The target is the putative phosphohistidine phosphatase SixA from Kangiellaceae.

Target sequence: MGSKKLYIFRHGKSDWKTKYTTDYERPLADRGIEAAKNIGAHLSKIGQIPDYIVSSSAKRCSDTVNLAVVSGGWDSSIKTTRSLYLAGVEETIEVIQTLQVDAKRLMLVTHEPLCSSLVSELCMGANVKFPTASIARLDFKIKDWSEIDSDKGQLAWLLTPKSVFGK

Starting minibinder sequence: QDILLYEILEELFEDEDPEEQVLMAKSAAKIEDLSPRARRFFKQAAEYGAKNKISARQYKAYVRYLLRKLGL

This is the structural model for those sequences.
Amino acid sequence: MGSKKLYIFRHGKSDWKTKYTTDYERPLADRGIEAAKNIGAHLSKIGQIPDYIVSSSAKRCSDTVNLAVVSGGWDSSIKTTRSLYLAGVEETIEVIQTLQVDAKRLMLVTHEPLCSSLVSELCMGANVKFPTASIARLDFKIKDWSEIDSDKGQLAWLLTPKSVFGK
Amino acid sequence: QDILLYEILEELFEDEDPEEQVLMAKSAAKIEDLSPRARRFFKQAAEYGAKNKISARQYKAYVRYLLRKLGL
Repeated sequence: MGSKKLYIFRHGKSDWKTKYTTDYERPLADRGIEAAKNIGAHLSKIGQIPDYIVSSSAKRCSDTVNLAVVSGGWDSSIKTTRSLYLAGVEETIEVIQTLQVDAKRLMLVTHEPLCSSLVSELCMGANVKFPTASIARLDFKIKDWSEIDSDKGQLAWLLTPKSVFGK
Repeated sequence: QDILLYEILEELFEDEDPEEQVLMAKSAAKIEDLSPRARRFFKQAAEYGAKNKISARQYKAYVRYLLRKLGL
């Protein structure tokens, strides 16, 4: 019997004050940087470090994951890809299905509305608010990530900065 | 489809500071990656927020109203 965990991590709050050339390069705000560090350390504390991470290559996502990894001391393998930048649900499920990795704990670092839409698609229409720097864990009884599909997941928890740090 | 529009809105709806919300709308109106329709939406939202001293909750309600009015 297979047991896989998918972590969906929405990037930290982005900066709307600093001039930048494209949306792809929009950076994290100071609060977003703090939240990414704090969530990263928290996941280590509760024993929930992912084995493998696939992150949108957008600056706000890549910076979020890098801050979390450093702060939490995670030993995860990391792949960044533009294919998760503003991706839809179907496209993202395909990315997971074709990864060909033997990770028990797989994390996606990505954007809204994809985060909440993935939870809904994979977990029988579950409807969650997904704040910046939040992580949802979805549990699957599958042996291989190629088996991931609609309604096969169970939402185990959603951790938000507010629920963990009061912010 | 304007996926980026809704990504920005989710961050705006999360914020509890009306000055930050108006700043988001103002900045978003200038993002070339958005459709002209989405940029016009954010421009109108920013202009309303600049003219009216309202709470974050009231601003969110206006933004949702504007989305419906414009068919977004």

Every structure and outcome described here comes from computational prediction rather than measurement.

## Step 1: Positions 11, 14 and 33

What do Glu11→Gln, Glu14→Leu and Asp33→Glu do to the starting binder, our first reference? They are predicted to impair binding severely, and no reliable complex emerges. In the reference, Glu11 and Glu14 on the first helix form salt bridges with the target's Arg26 and Arg10, respectively. Removing both charges is a plausible cause, though the three substitutions cannot be separated.

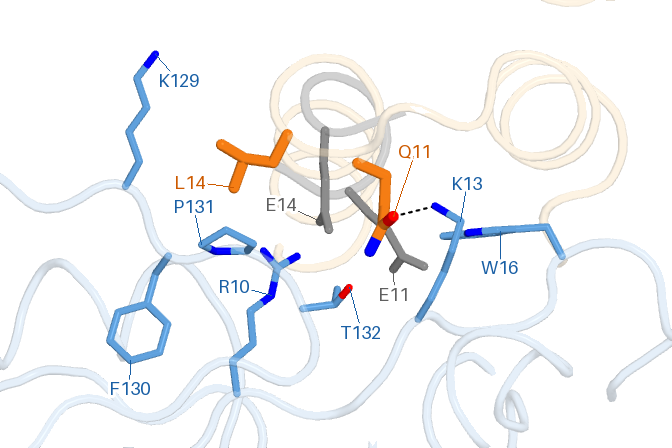
Glu11→Gln and Glu14→Leu near the target's Arg10, Trp16 and Thr132, with old side chains gray, new ones orange and target residues blue. These views use one predicted model apiece and draw its polar contacts as dashes; the description keeps to bonds found in a majority of the models.

## Step 2: Positions 24 and 33

How does Met24→Asp fare with Asp33→Glu? The pair is predicted to be very harmful, again leaving the binder's placement uncertain. Met24, on the second helix, lay against the target's Trp16, while the loop residue Asp33 hydrogen-bonded to the backbone of the target's Asp23. A carboxylate may suit that aromatic surface poorly, but either substitution could be responsible.

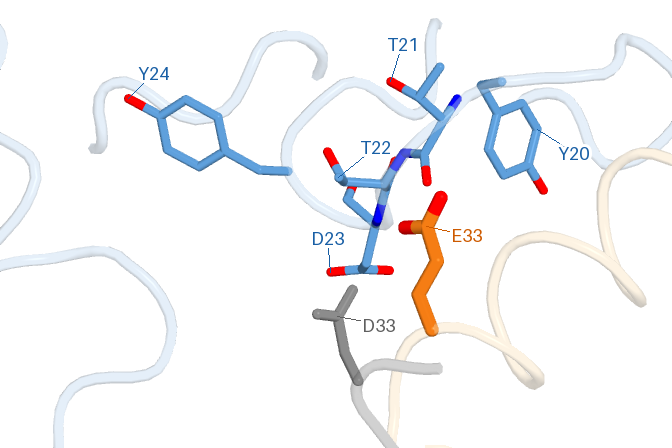
Asp33→Glu, overlaid on the earlier design's pose, beside target residues Tyr20 to Tyr24.

## Step 3: Positions 10 and 31

What follows from Glu10→Ser and Ile31→Thr? This design is predicted to bind better and becomes the reference. Glu10 sat close to the target's Glu112, like charge against like. Serine keeps that contact without the charge and hydrogen-bonds to the target's Arg10, which probably helps. Loop position 31 only grazes the target before and after, while the binder's Ser27 shifts its hydrogen bond from the target's Trp16 backbone to Tyr20.

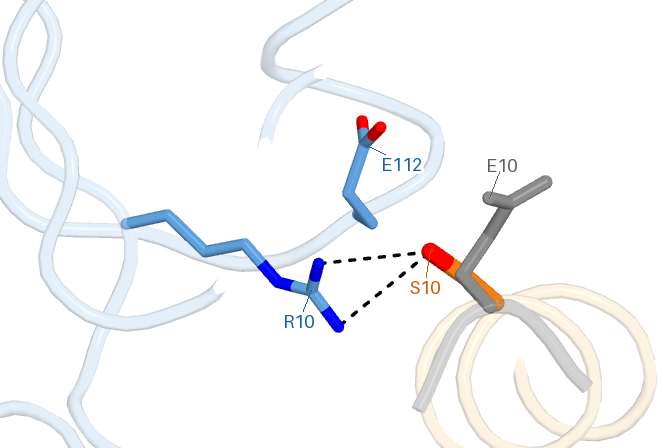
Glu10→Ser with the target's Arg10 and Glu112.

## Step 4: Position 24

Does Met24→Ile alone make a difference? It is predicted to improve binding, so it joins the reference. Both side chains rest on the target's Trp16, and the binder's Thr31 gains a hydrogen bond to the target's Tyr20. The stiffer, branched isoleucine may hold the contact more steadily.

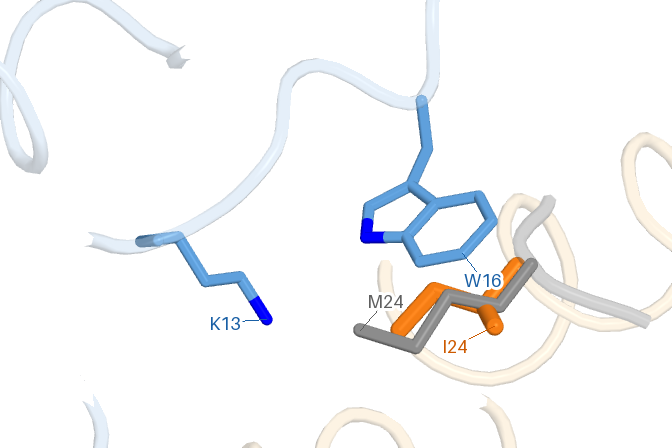
Met24→Ile beside the target's Lys13 and Trp16.

## Step 5: Positions 11, 16 and 23

What about Glu11→Tyr, Glu16→Ile and Leu23→Met? The variant is predicted to bind far worse. Tyrosine hydrogen-bonds to the target's His11 and Ser14 but gives up Glu11's salt bridges to Lys13 and Arg26. The binder's loop position 16 loses its bridge to the target's Lys162, and binder Glu14 loses several contacts. Methionine keeps leucine's partners, so the lost charge pairs are likelier causes.

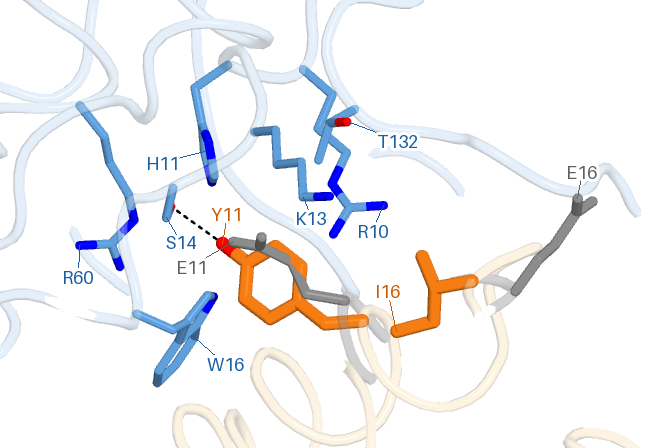
Glu11→Tyr and Glu16→Ile with target residues including His11, Lys13 and Trp16.

## Step 6: Position 32

What is the effect of Glu32→Pro in a binder loop? It is predicted to be harmless but no real gain, and the reference stands. Glutamate had no consistent partner and proline only brushes the target's Thr21, so little seems to be at stake.

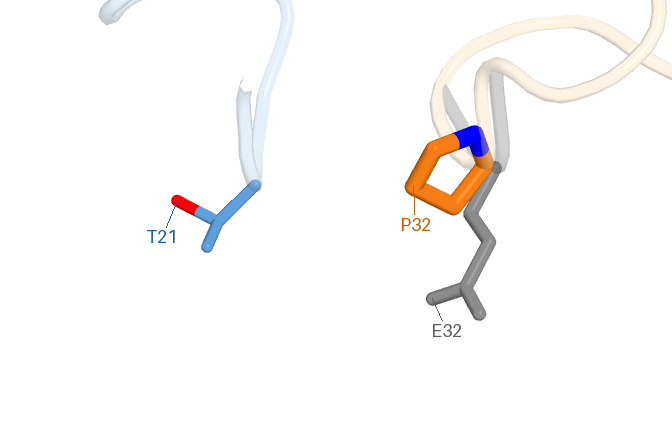
Glu32→Pro near the target's Thr21.

## Step 7: Positions 4, 11 and 23

How does the binder respond to Leu4→Asn, Glu11→Asp and Leu23→Phe? Together they are predicted to impair binding greatly. Asp11 pairs with the target's Arg10 and Arg26 but no longer reaches Ser14 or Thr132, suggesting that length matters as well as charge. Asn4 loses leucine's contact with the target's Asp23, while Phe23 still meets its Trp16 and Lys17. Three hydrogen bonds elsewhere also vanish, so the cause may be shared.

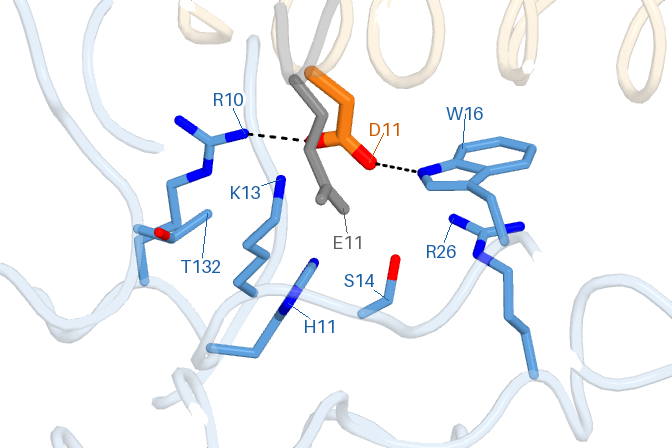
Glu11→Asp among the target's Arg10, Ser14, Trp16 and Arg26.

## Step 8: Position 6

What happens with Tyr6→Gln on the first helix? Predicted binding is essentially unchanged, and the reference keeps tyrosine. Glutamine lies against the target's Pro113 just as tyrosine did, so this contact apparently needs no aromatic ring.

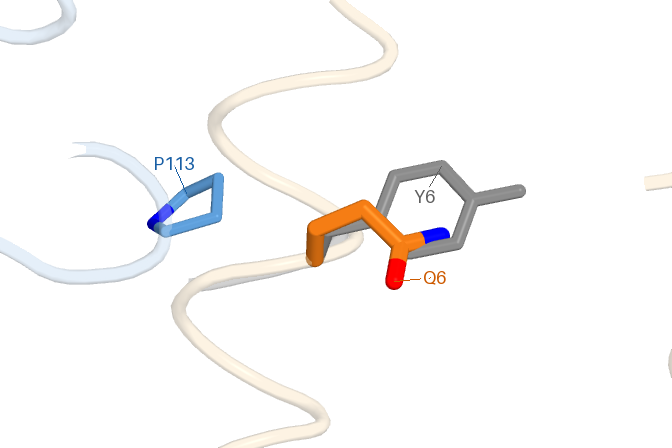
Tyr6→Gln next to the target's Pro113.

## Step 9: Positions 3, 11 and 33

Where do Ile3→Phe, Glu11→Tyr and Asp33→Glu lead? The combination is predicted to be very harmful. Phe3 spreads from the target's Leu86 onto Ala87 and Gly88, and Glu33 adds contacts with its Thr22 and Tyr24. However, Tyr11 again forfeits the salt bridges, and binder Glu14 loses part of its hold. Extra contacts elsewhere seem unable to offset this.

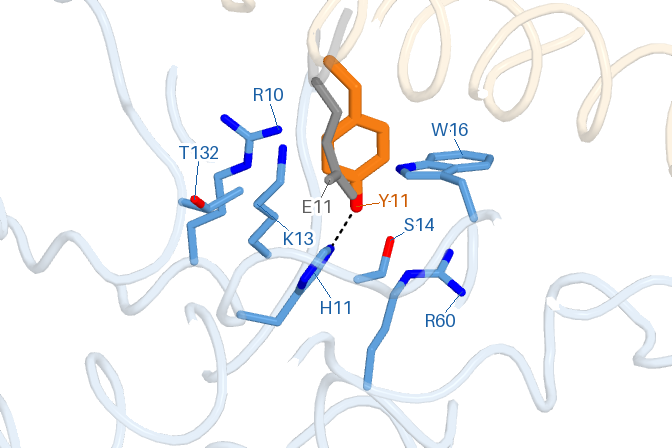
Glu11→Tyr with the target's His11, Ser14, Trp16 and Thr132.

## Step 10: Positions 4 and 14

What comes of Leu4→Asn with Glu14→His? Much worse binding is predicted. Histidine touches only the target's Pro131, whereas glutamate also paired with Arg10 and hydrogen-bonded to the side chain and backbone of Thr132. The polar Asn4 leaves the target's hydrophobic Leu86. Both losses may contribute.

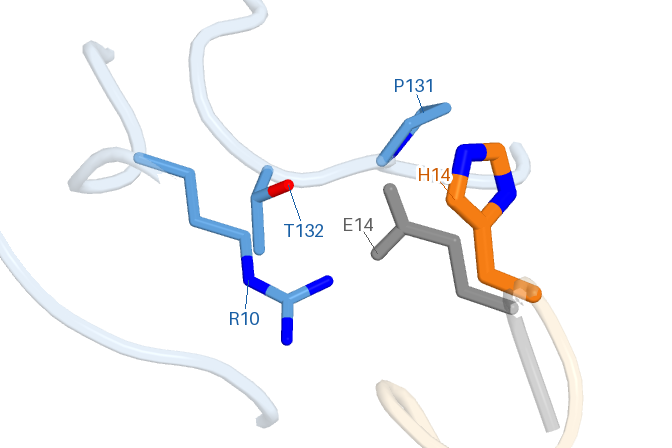
Glu14→His near the target's Arg10, Pro131 and Thr132.

## Step 11: Position 7

What does the charge reversal Glu7→Lys do? By itself, it is predicted to impair binding severely. Glu7, on the first helix, formed a salt bridge with the target's Arg60 and hydrogen bonds with His11 and His111. Lysine loses all three and bonds to the target's Tyr85 backbone instead. The site evidently favors an acid despite the target's nearby Asp23, as might be expected where a phosphatase receives phosphate.

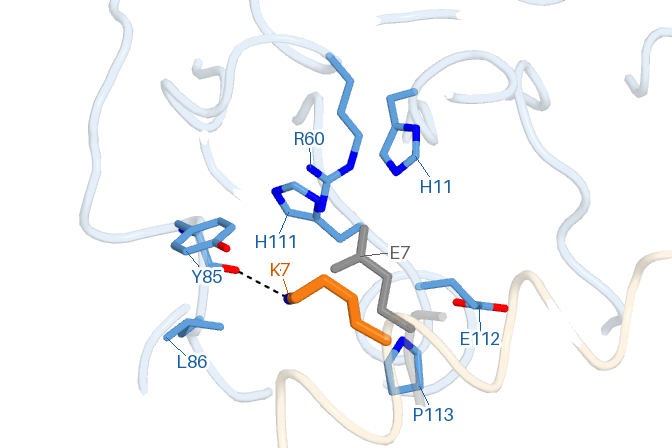
Glu7→Lys among the target's His11, Arg60, Tyr85 and His111.

## Step 12: Positions 3 and 14

How do Ile3→Met and Glu14→Thr perform? This variant is predicted to bind far worse. Methionine preserves the contact with the target's Leu86, but the short, neutral threonine retains only Pro131 among Glu14's partners. Binder Ser10 also loses its bond to the target's Arg10, pointing to position 14 as the likelier cause.

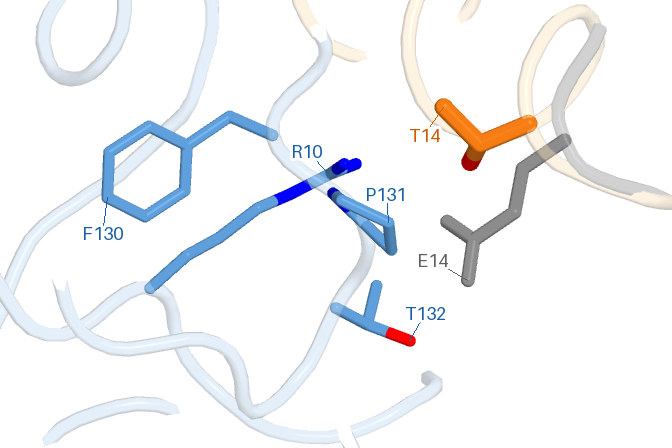
Glu14→Thr with the target's Arg10, Pro131 and Thr132.

## Step 13: Position 14

And Glu14→Met on its own? It is predicted to be harmful, though less so than the earlier combinations altering this position. Methionine has a similar reach and still touches the target's Pro131, but the bonds to Arg10 and Thr132 disappear. This isolated substitution suggests that the carboxylate itself matters.

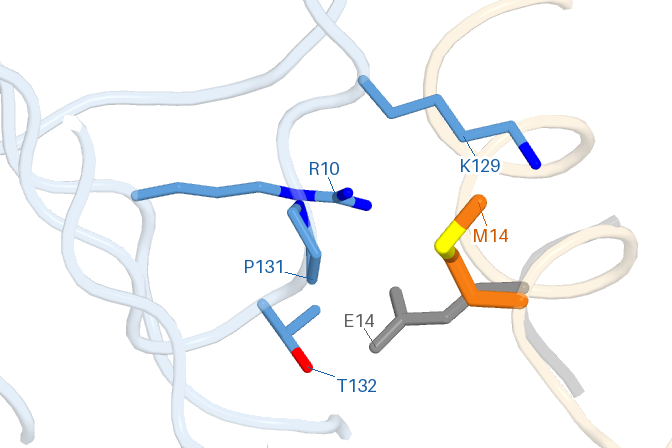
Glu14→Met beside the target's Arg10, Pro131 and Thr132.

## Step 14: Positions 11, 14 and 24

What results from Glu11→Ser, Glu14→Val and Ile24→Leu? They are predicted to impair binding heavily, with no dependable placement on the target. Leucine is a conservative replacement beside the target's Trp16, so losing both arginine-binding glutamates, as in step 1, is the more plausible explanation.

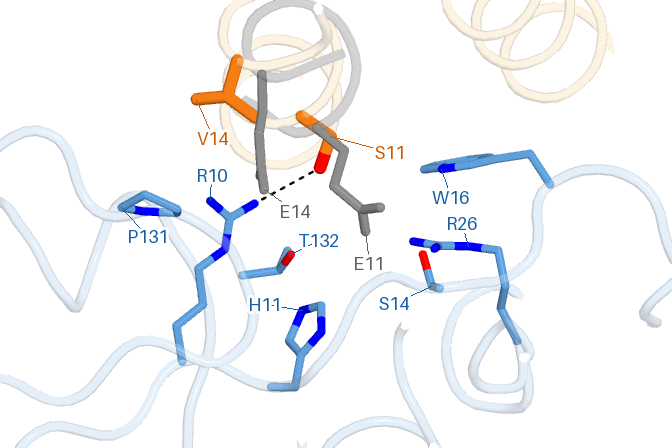
Glu11→Ser and Glu14→Val with target residues including Arg10, Trp16 and Arg26.

## Step 15: Positions 10 and 20

How do Ser10→Val and Glu20→Asp compare with the reference? The pair is predicted to bind worse. Valine still touches the target's Glu112 but has no hydroxyl to offer Arg10, and the binder's Glu11 and Glu14 shed some packing. Position 20, on the second helix, only skims the target's Lys17 either way, so valine is the stronger suspect.

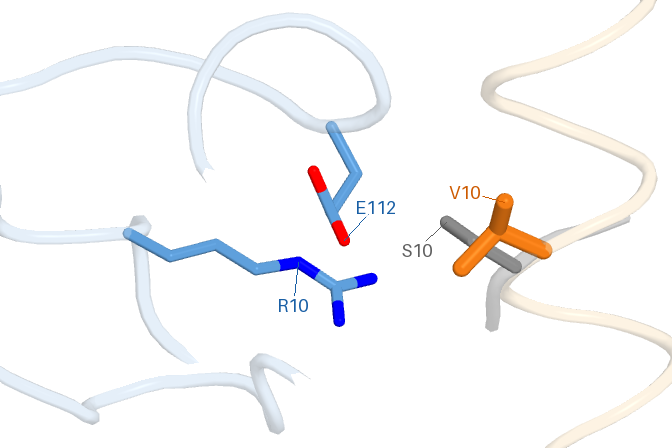
Ser10→Val with the target's Arg10 and Glu112.

## Step 16: Positions 3, 23 and 27

What do Ile3→Met, Leu23→Ile and Ser27→Ala bring? They are predicted to be helpful and are carried forward. Met3 now spans the target's Leu86 and Pro113, and Ile23 keeps the contacts with its Trp16 and Lys17. Ala27 gives up serine's hydrogen bond to the target's Tyr20. Wider hydrophobic contact or alanine's preference for helices could explain the gain, but no substitution can be credited alone.

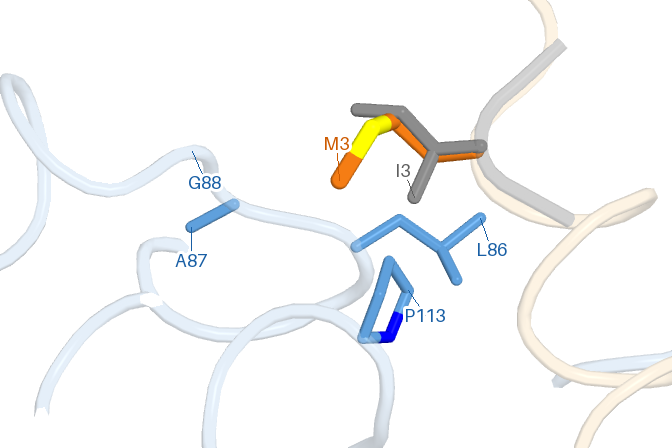
Ile3→Met beside the target's Leu86, Ala87, Gly88 and Pro113.

## What the predictions favor

The best design carries Ile3→Met, Glu10→Ser, Leu23→Ile, Met24→Ile, Ser27→Ala and Ile31→Thr. It is predicted to bind far better than the starting binder, with a confidently modelled interface.

Final sequence: QDMLLYEILSELFEDEDPEEQVIIAKAAAKTEDLSPRARRFFKQAAEYGAKNKISARQYKAYVRYLLRKLGL

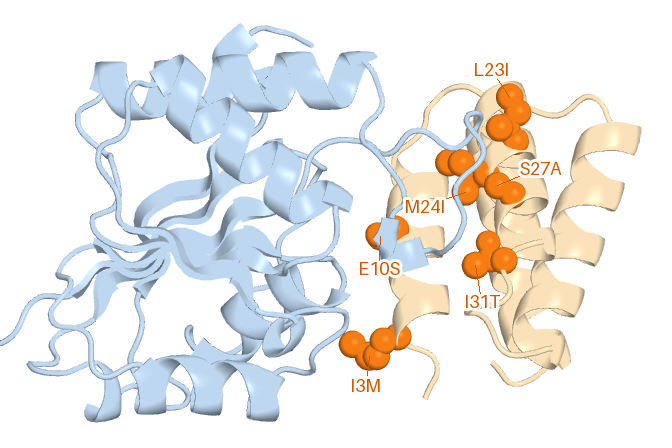
The whole final complex, with the target pale blue, the binder pale orange and side chains that differ from the start as orange spheres.

The predictions favor three glutamates on the binder's first helix. Glu7 engages the target's Arg60, His11 and His111; Glu11 its Arg26, Ser14 and Trp16; and Glu14 its Arg10 and Thr132. Single substitutions support positions 7 and 14, while the case for 11 rests on combinations. Between them, binder position 10 appears to suit a small, neutral hydrogen-bonding side chain.

Around this polar core, the models favor hydrophobic binder residues: 3 and 4 against the target's Leu86, and 8, 23 and 24 against its Trp16, with isoleucine preferred over methionine at 24. Binder positions 6 and 32 tolerated the substitutions tried.

The predictions argue against reversing, removing or shortening the three acidic side chains and, less firmly, against placing an acid beside the target's Glu112 or polar residues at binder positions 4 and 24.